User: What surface of the DUF86 domain-containing protein from Bacillota does this nanobody cover?

Target: MSKIEWEVLQEKLAALLQYYKELKTLEGITWEEYSQNYLYKRAVERLIQLMVEVATDINNMLLKSLGKGPTPDYFSSFVELAEAGVIPMDFALEIAPSTGLRNVIVHEYQKLDDRIVYASIKKTLTYYFRYLQLITDYVNSLK

Starting nanobody: EVQLVESGGGLVQAGGSLRLSCVASGIKVSDSKLAWYRQPPGNERDWVATIAARVTEYADSVKGRFTVSRDNAKNTLYLQMNSLEPEDTATYYCWDGWLDIWGQGTLVTVSS

Predicted structure:
Amino acid sequence: MSKIEWEVLQEKLAALLQYYKELKTLEGITWEEYSQNYLYKRAVERLIQLMVEVATDINNMLLKSLGKGPTPDYFSSFVELAEAGVIPMDFALEIAPSTGLRNVIVHEYQKLDDRIVYASIKKTLTYYFRYLQLITDYVNSLK
Amino acid sequence: EVQLVESGGGLVQAGGSLRLSCVASGIKVSDSKLAWYRQPPGNERDWVATIAARVTEYADSVKGRFTVSRDNAKNTLYLQMNSLEPEDTATYYCWDGWLDIWGQGTLVTVSS
């Protein structure tokens, strides 16, 4: 991986960590607070979207560095990363469906169930913190 | 609205076959970790099979007899059940692992 590609990768990891921290501040809100405050709804929706998109960028950068082509969709980027040995397959199959939630948020907003998005806050935090750990471990192993 | 709707259950003789369907709306089955569970009468819900990407997994009790699959164009998850036994009698549910949503279930009764 070139020096410039390495720097971009580090910037994306930092961005993902920052989005994680921002979403973490919202972990303790109640359903009543969430459902009555459109600002919480927009923030959670946008943070989930950004976290999934940045992770997909990271996935494709790492796959490119391993001589693999871009993946056809966000879901596949996690699966192919696991096939390449960067993350465990069982973990990839747990986190990859977050891309389905992102797709509903972005493309199917009329069908978006606010209670599903609210319930996803804790799950997103859990899986994306673990993702950050796994990617950091992998990247450190390359040094 | 995100929904999962099962169908295809019914009464079948031991040794017979059934194919269950789970039609999804509001999500794409191609972007999902989906599973079949079953609840035998008077018992807890037991895991049967999971599909995510190209990976399938099965409970030991159904390996070699049941096959999970999906049709992305029809947005439908399937469970093909062969060599049915009376112990397979249950209400069968499909489940989305990320959203934690369930269908309403479809009853399968296997008579001896």

Advisor: A mostly helical patch that includes the target's Phe75, the stretch from Leu93 to Val104, and Ile116 to Tyr127. Numbering runs sequentially along each chain, not by an antibody scheme. Every structure and outcome here is a computed prediction, with no lab measurement behind it. Each variant is compared with the reference, meaning the best design so far.

User: After p.Ala52Leu in the binder's CDR2, how well does it bind?

Advisor: Probably far less well. Ala52 rests against the target's Leu93, but with leucine the model cannot place the binder reliably. The larger side chain may not fit.

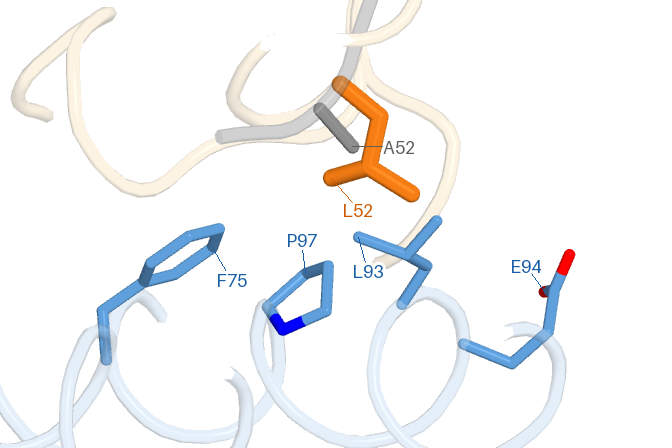
p.Ala52Leu near the target's Phe75 and Leu93, with the old side chain gray, the new one orange and target residues blue. Only one of the repeated predictions is pictured each time, with dashes for its possible hydrogen bonds; a bond that most other predictions lack is treated as absent in the text.

User: Does p.Ala53Val, next door, push affinity up or down?

Advisor: Down, by prediction. Ala53 touches the target's Phe75 and Val79, whereas valine reaches only Phe75. The binder's Ala52 trades Leu93 for Phe75, and its Gly97 loses a backbone hydrogen bond to the target's Lys123, so the extra bulk may shift the binder.

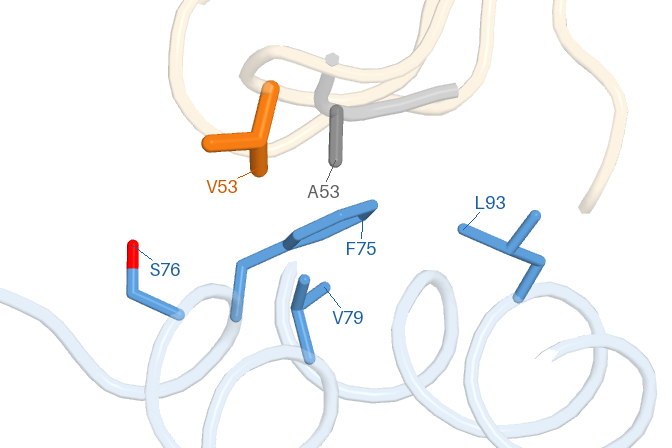
p.Ala53Val with the target's Phe75 and Val79.

User: Does p.Lys33Leu in CDR1 retain, exceed or fall short of the reference's binding?

Advisor: It is predicted to fall far short. Lys33 forms a salt bridge with the target's Glu94. Uncharged leucine cannot, and no dependable complex emerges, suggesting that this pairing helps anchor the binder.

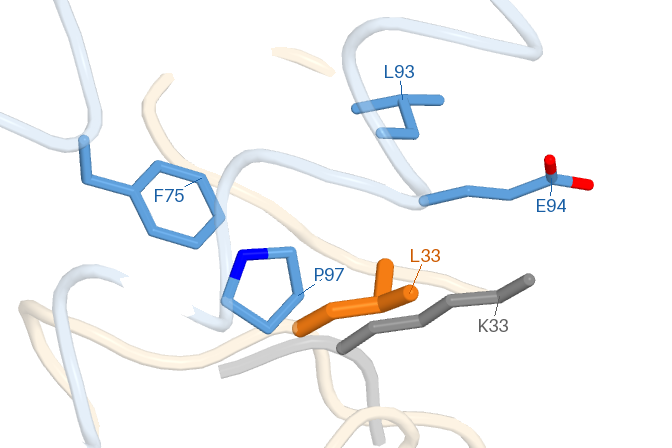
p.Lys33Leu with the target's Leu93, Glu94 and Pro97.

User: Any binding benefit from p.Trp98Glu in CDR3?

Advisor: None, it's a severe predicted liability. Trp98 lies against the target's Pro97, Ser98, Leu101, Lys123, Thr124 and Tyr127, and its backbone hydrogen-bonds to Lys123. With glutamate the binding position becomes uncertain, plausibly because a smaller, charged group cannot replace that broad ring.

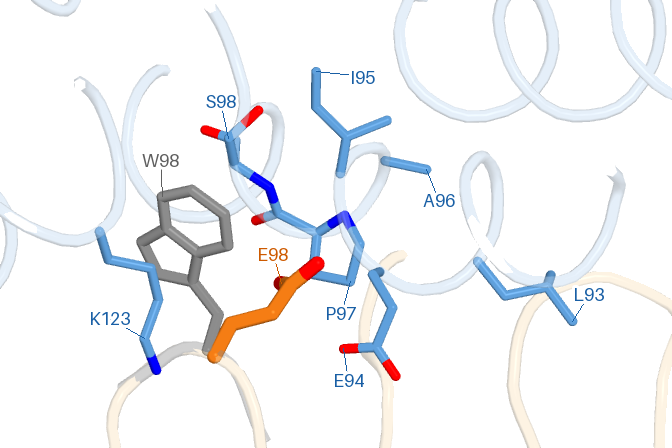
p.Trp98Glu laid onto the earlier design's pose, with the target's Pro97, Ser98 and Lys123.

User: How well does it bind after p.Gly97Ala in CDR3?

Advisor: Probably better, so this becomes the reference. The backbone hydrogen bond to the target's Lys123 stays, and the binder's Leu99 gains contact with the target's Leu101. Alanine adds no contact itself, but may steady the loop, being less flexible than glycine.

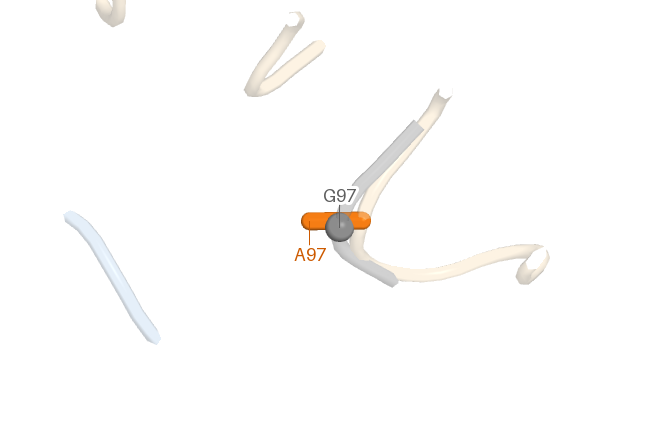
p.Gly97Ala, with no target residue close enough to be drawn.

User: Which way do you think p.Ala52Val moves affinity?

Advisor: Up, in the model, and the mutation is carried forward with Ala97. Valine keeps the contact with the target's Leu93, while the binder's Ala53 settles against Phe75 and leaves Val79. Valine may fill a space too tight for leucine.

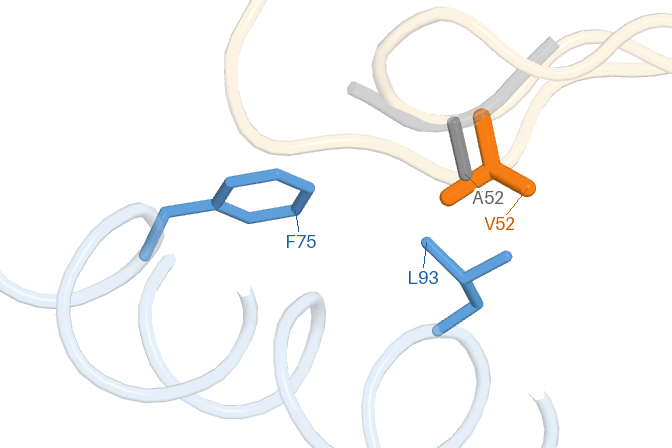
p.Ala52Val with the target's Phe75 and Leu93.

User: How does p.Val55Ala in CDR2 compare with that reference?

Advisor: It is expected to retain the binding, so Val55 stays. Valine sits against the target's Leu93 and alanine only grazes it, suggesting this contact contributes little.

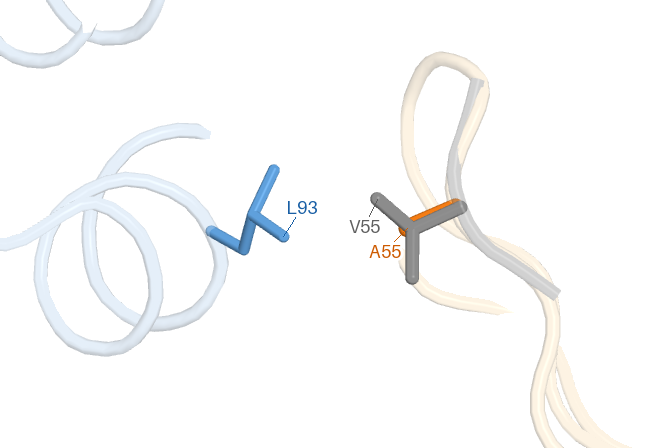
p.Val55Ala with the target's Leu93.

User: Any benefit from p.Lys33Arg?

Advisor: No, a predicted loss. Arginine keeps the positive charge but loses the salt bridge, merely brushing the target's Leu93, Glu94 and Pro97. Lysine's reach and compact tip seem to matter along with its charge.

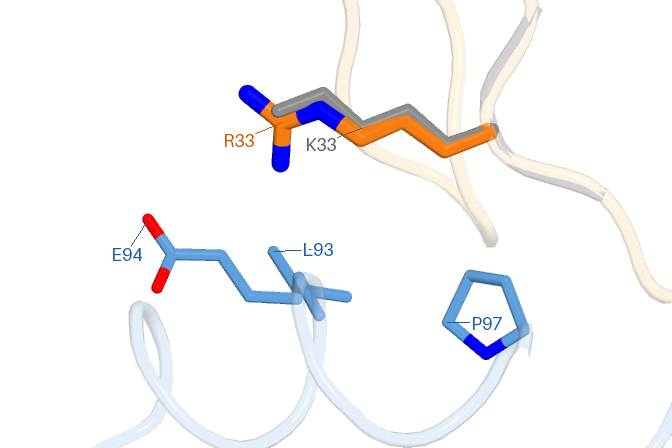
p.Lys33Arg with the target's Leu93, Glu94 and Pro97.

User: After p.Ile101Leu in CDR3, how well does it bind?

Advisor: Probably about as well, leaving the reference unchanged. The binder's Ile101 touches the target's Ile116, while leucine finds no lasting partner. That contact looks dispensable.

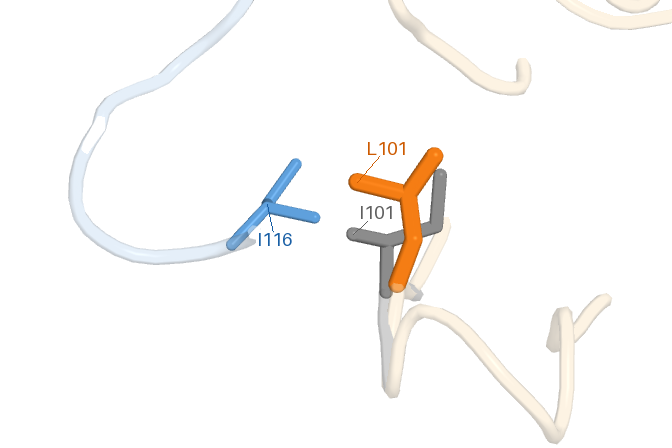
p.Ile101Leu with the target's Ile116.

User: Would p.Asp31Arg in CDR1 raise or lower affinity?

Advisor: Lower it, the prediction says. Asp31 touches the target's Phe75 and hydrogen-bonds to Asn103, but sits near the like-charged Asp73. Arginine keeps Phe75, loses the hydrogen bond and forms a salt bridge with Asp73. The contacts don't readily explain the decline.

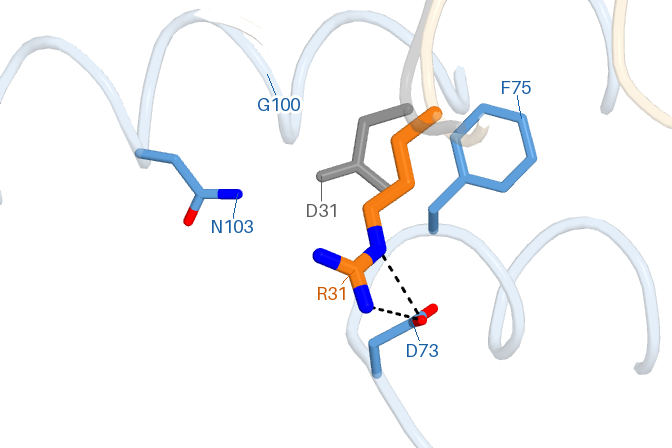
p.Asp31Arg with the target's Asp73, Phe75 and Asn103.

User: Does p.Leu99Arg in CDR3 match, beat or trail the reference?

Advisor: It trails far behind in predicted binding. Leu99 nestles against the target's Leu101 and Ile116. Arginine keeps only Ile116, and the binder's Trp98 loses the target's Leu101 and Thr124. A charge here probably disrupts the hydrophobic cluster.

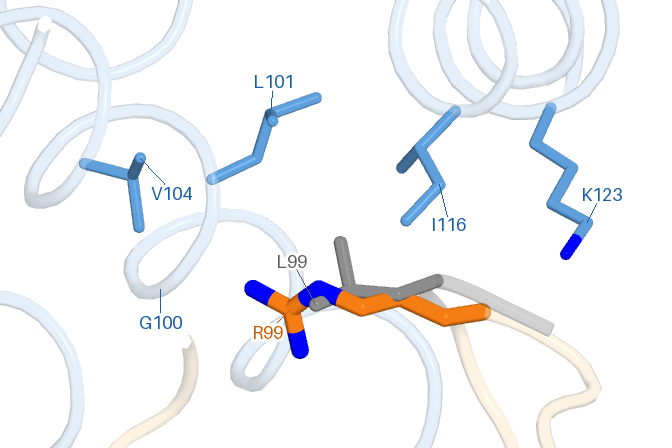
p.Leu99Arg with the target's Leu101, Ile116 and Lys123.

User: Any binding gain from p.Trp98Thr?

Advisor: None, the modelled loss is large. Tryptophan's spread of contacts, from the target's Pro97 to Tyr127, gives way to no trustworthy arrangement. Threonine is neutral, so losing the large ring is the likely problem it shares with glutamate.

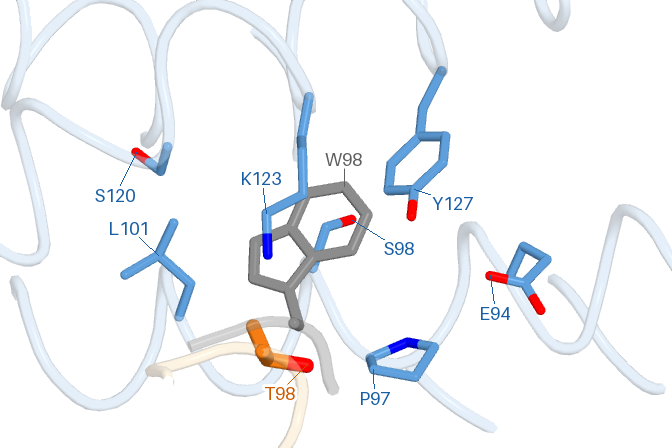
p.Trp98Thr with the target's Pro97, Leu101, Lys123 and Tyr127.

User: How does the binder fare after p.Val52Thr?

Advisor: It probably binds far less well. Valine presses against the target's Leu93, whereas threonine only skims Leu93 and Phe75. The two are similar in shape, so the hydroxyl appears ill-suited to this nonpolar spot.

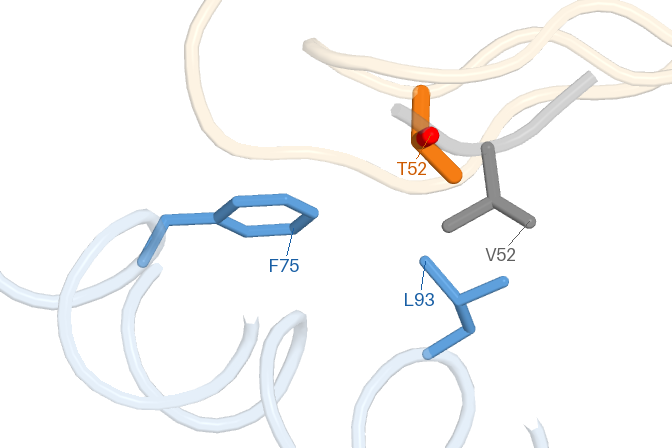
p.Val52Thr with the target's Phe75 and Leu93.

User: What's your view of p.Asp31Glu: affinity up or down?

Advisor: Neither, the model suggests. Glutamate reproduces aspartate's contact with the target's Phe75, its hydrogen bond to Asn103 and its closeness to Asp73. Asp31 stays.

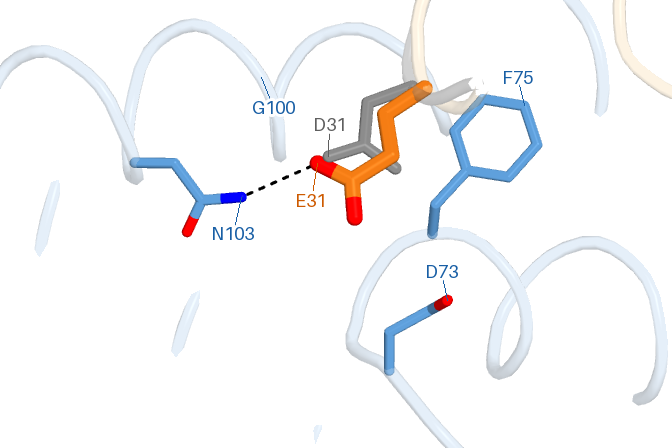
p.Asp31Glu with the target's Asp73, Phe75 and Asn103.

User: Does p.Asp31Ser retain, exceed or fall short of the reference's binding?

Advisor: It retains it, as computed, and is not adopted. Serine still touches the target's Phe75 but sheds both the Asn103 hydrogen bond and the repulsion from Asp73. These may cancel, or neither may matter much.

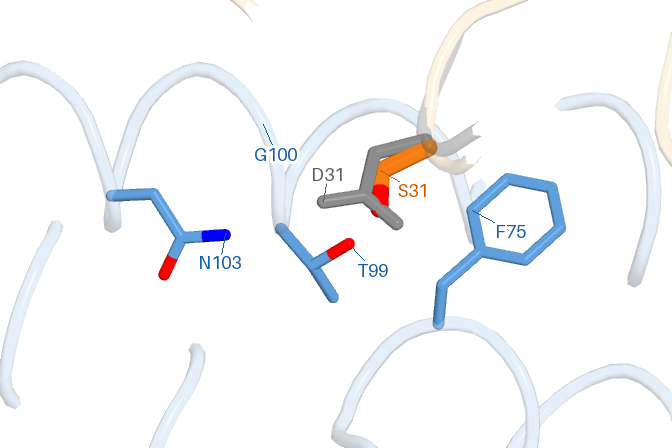
p.Asp31Ser with the target's Phe75 and Asn103.

User: Any binding benefit from p.Asp31Met?

Advisor: Yes, a predicted benefit, making this the reference. Methionine gives up the hydrogen bond and lies across the target's Phe75, Thr99, Gly100 and Asn103. Since serine also removes the charge without helping, the gain likely comes from this wider, largely nonpolar contact.

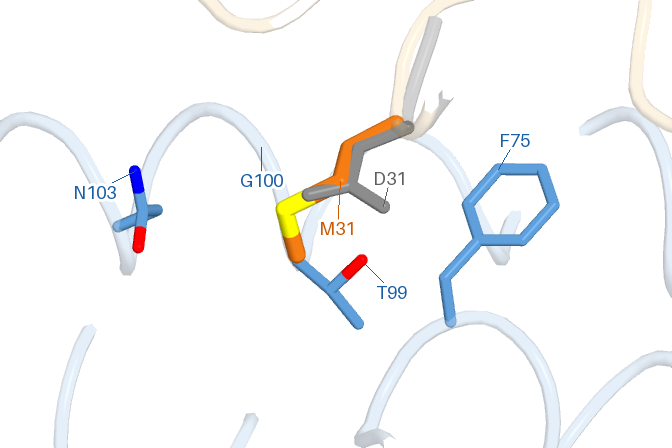
p.Asp31Met with the target's Phe75, Thr99, Gly100 and Asn103.

User: After p.Val55Leu, how well does it bind?

Advisor: Probably about as well, so valine remains. Both side chains meet the target's Leu93. Together with the alanine variant, this suggests size matters little here.

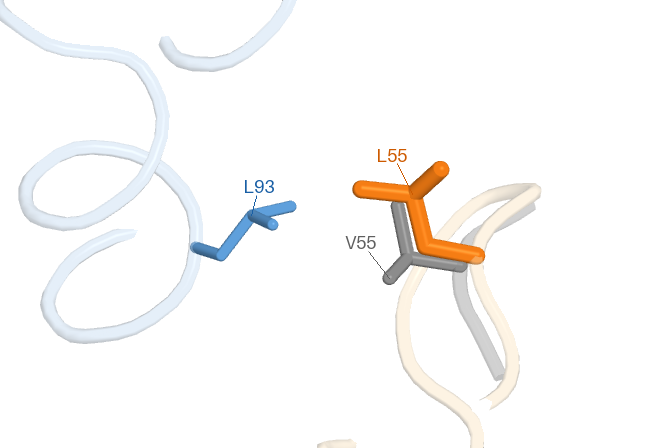
p.Val55Leu with the target's Leu93.

User: Does p.Lys28Thr in CDR1 push affinity up or down?

Advisor: Neither direction, by prediction, and Lys28 stays. Lysine only glances off the target's Asn103 and threonine makes no consistent contact, so there seems little to lose.

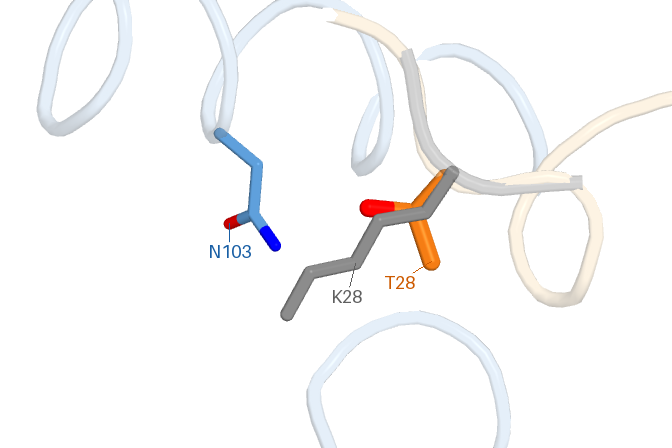
p.Lys28Thr with the target's Asn103.

User: Which design comes out best overall?

Advisor: The one carrying p.Asp31Met/p.Ala52Val/p.Gly97Ala. It is predicted to bind far better than the starting nanobody, with a confidently modelled interface.

Final nanobody: EVQLVESGGGLVQAGGSLRLSCVASGIKVSMSKLAWYRQPPGNERDWVATIVARVTEYADSVKGRFTVSRDNAKNTLYLQMNSLEPEDTATYYCWDAWLDIWGQGTLVTVSS

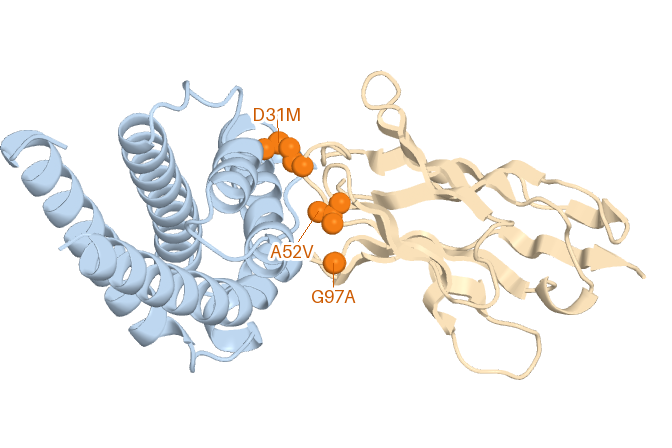
The whole final complex, target pale blue and binder pale orange, with the side chains that differ from the start as orange spheres.

User: So what does this target want from a binder?

Advisor: The predictions favor a hydrophobic center supported by one well-placed salt bridge. In the binder's CDR3, that means the large ring of Trp98 against the target's Pro97, Leu101, Lys123 and Tyr127, nonpolar Leu99 against the target's Leu101 and Ile116, and alanine over glycine at 97, whose backbone bonds to Lys123.

In CDR1 they favor lysine at 33 to pair with the target's Glu94, and flexible, uncharged methionine at 31 to cover Phe75 through Asn103. In CDR2 they favor compact, nonpolar valine at 52 against the target's Leu93, and small alanine at 53 beside Phe75. Binder positions 28, 55 and 101 tolerate the substitutions tried.

They argue against losing the ring at binder position 98, replacing Lys33 even with arginine, placing arginine at 31 or 99, adding bulk at 53, and making 52 either polar or as large as leucine.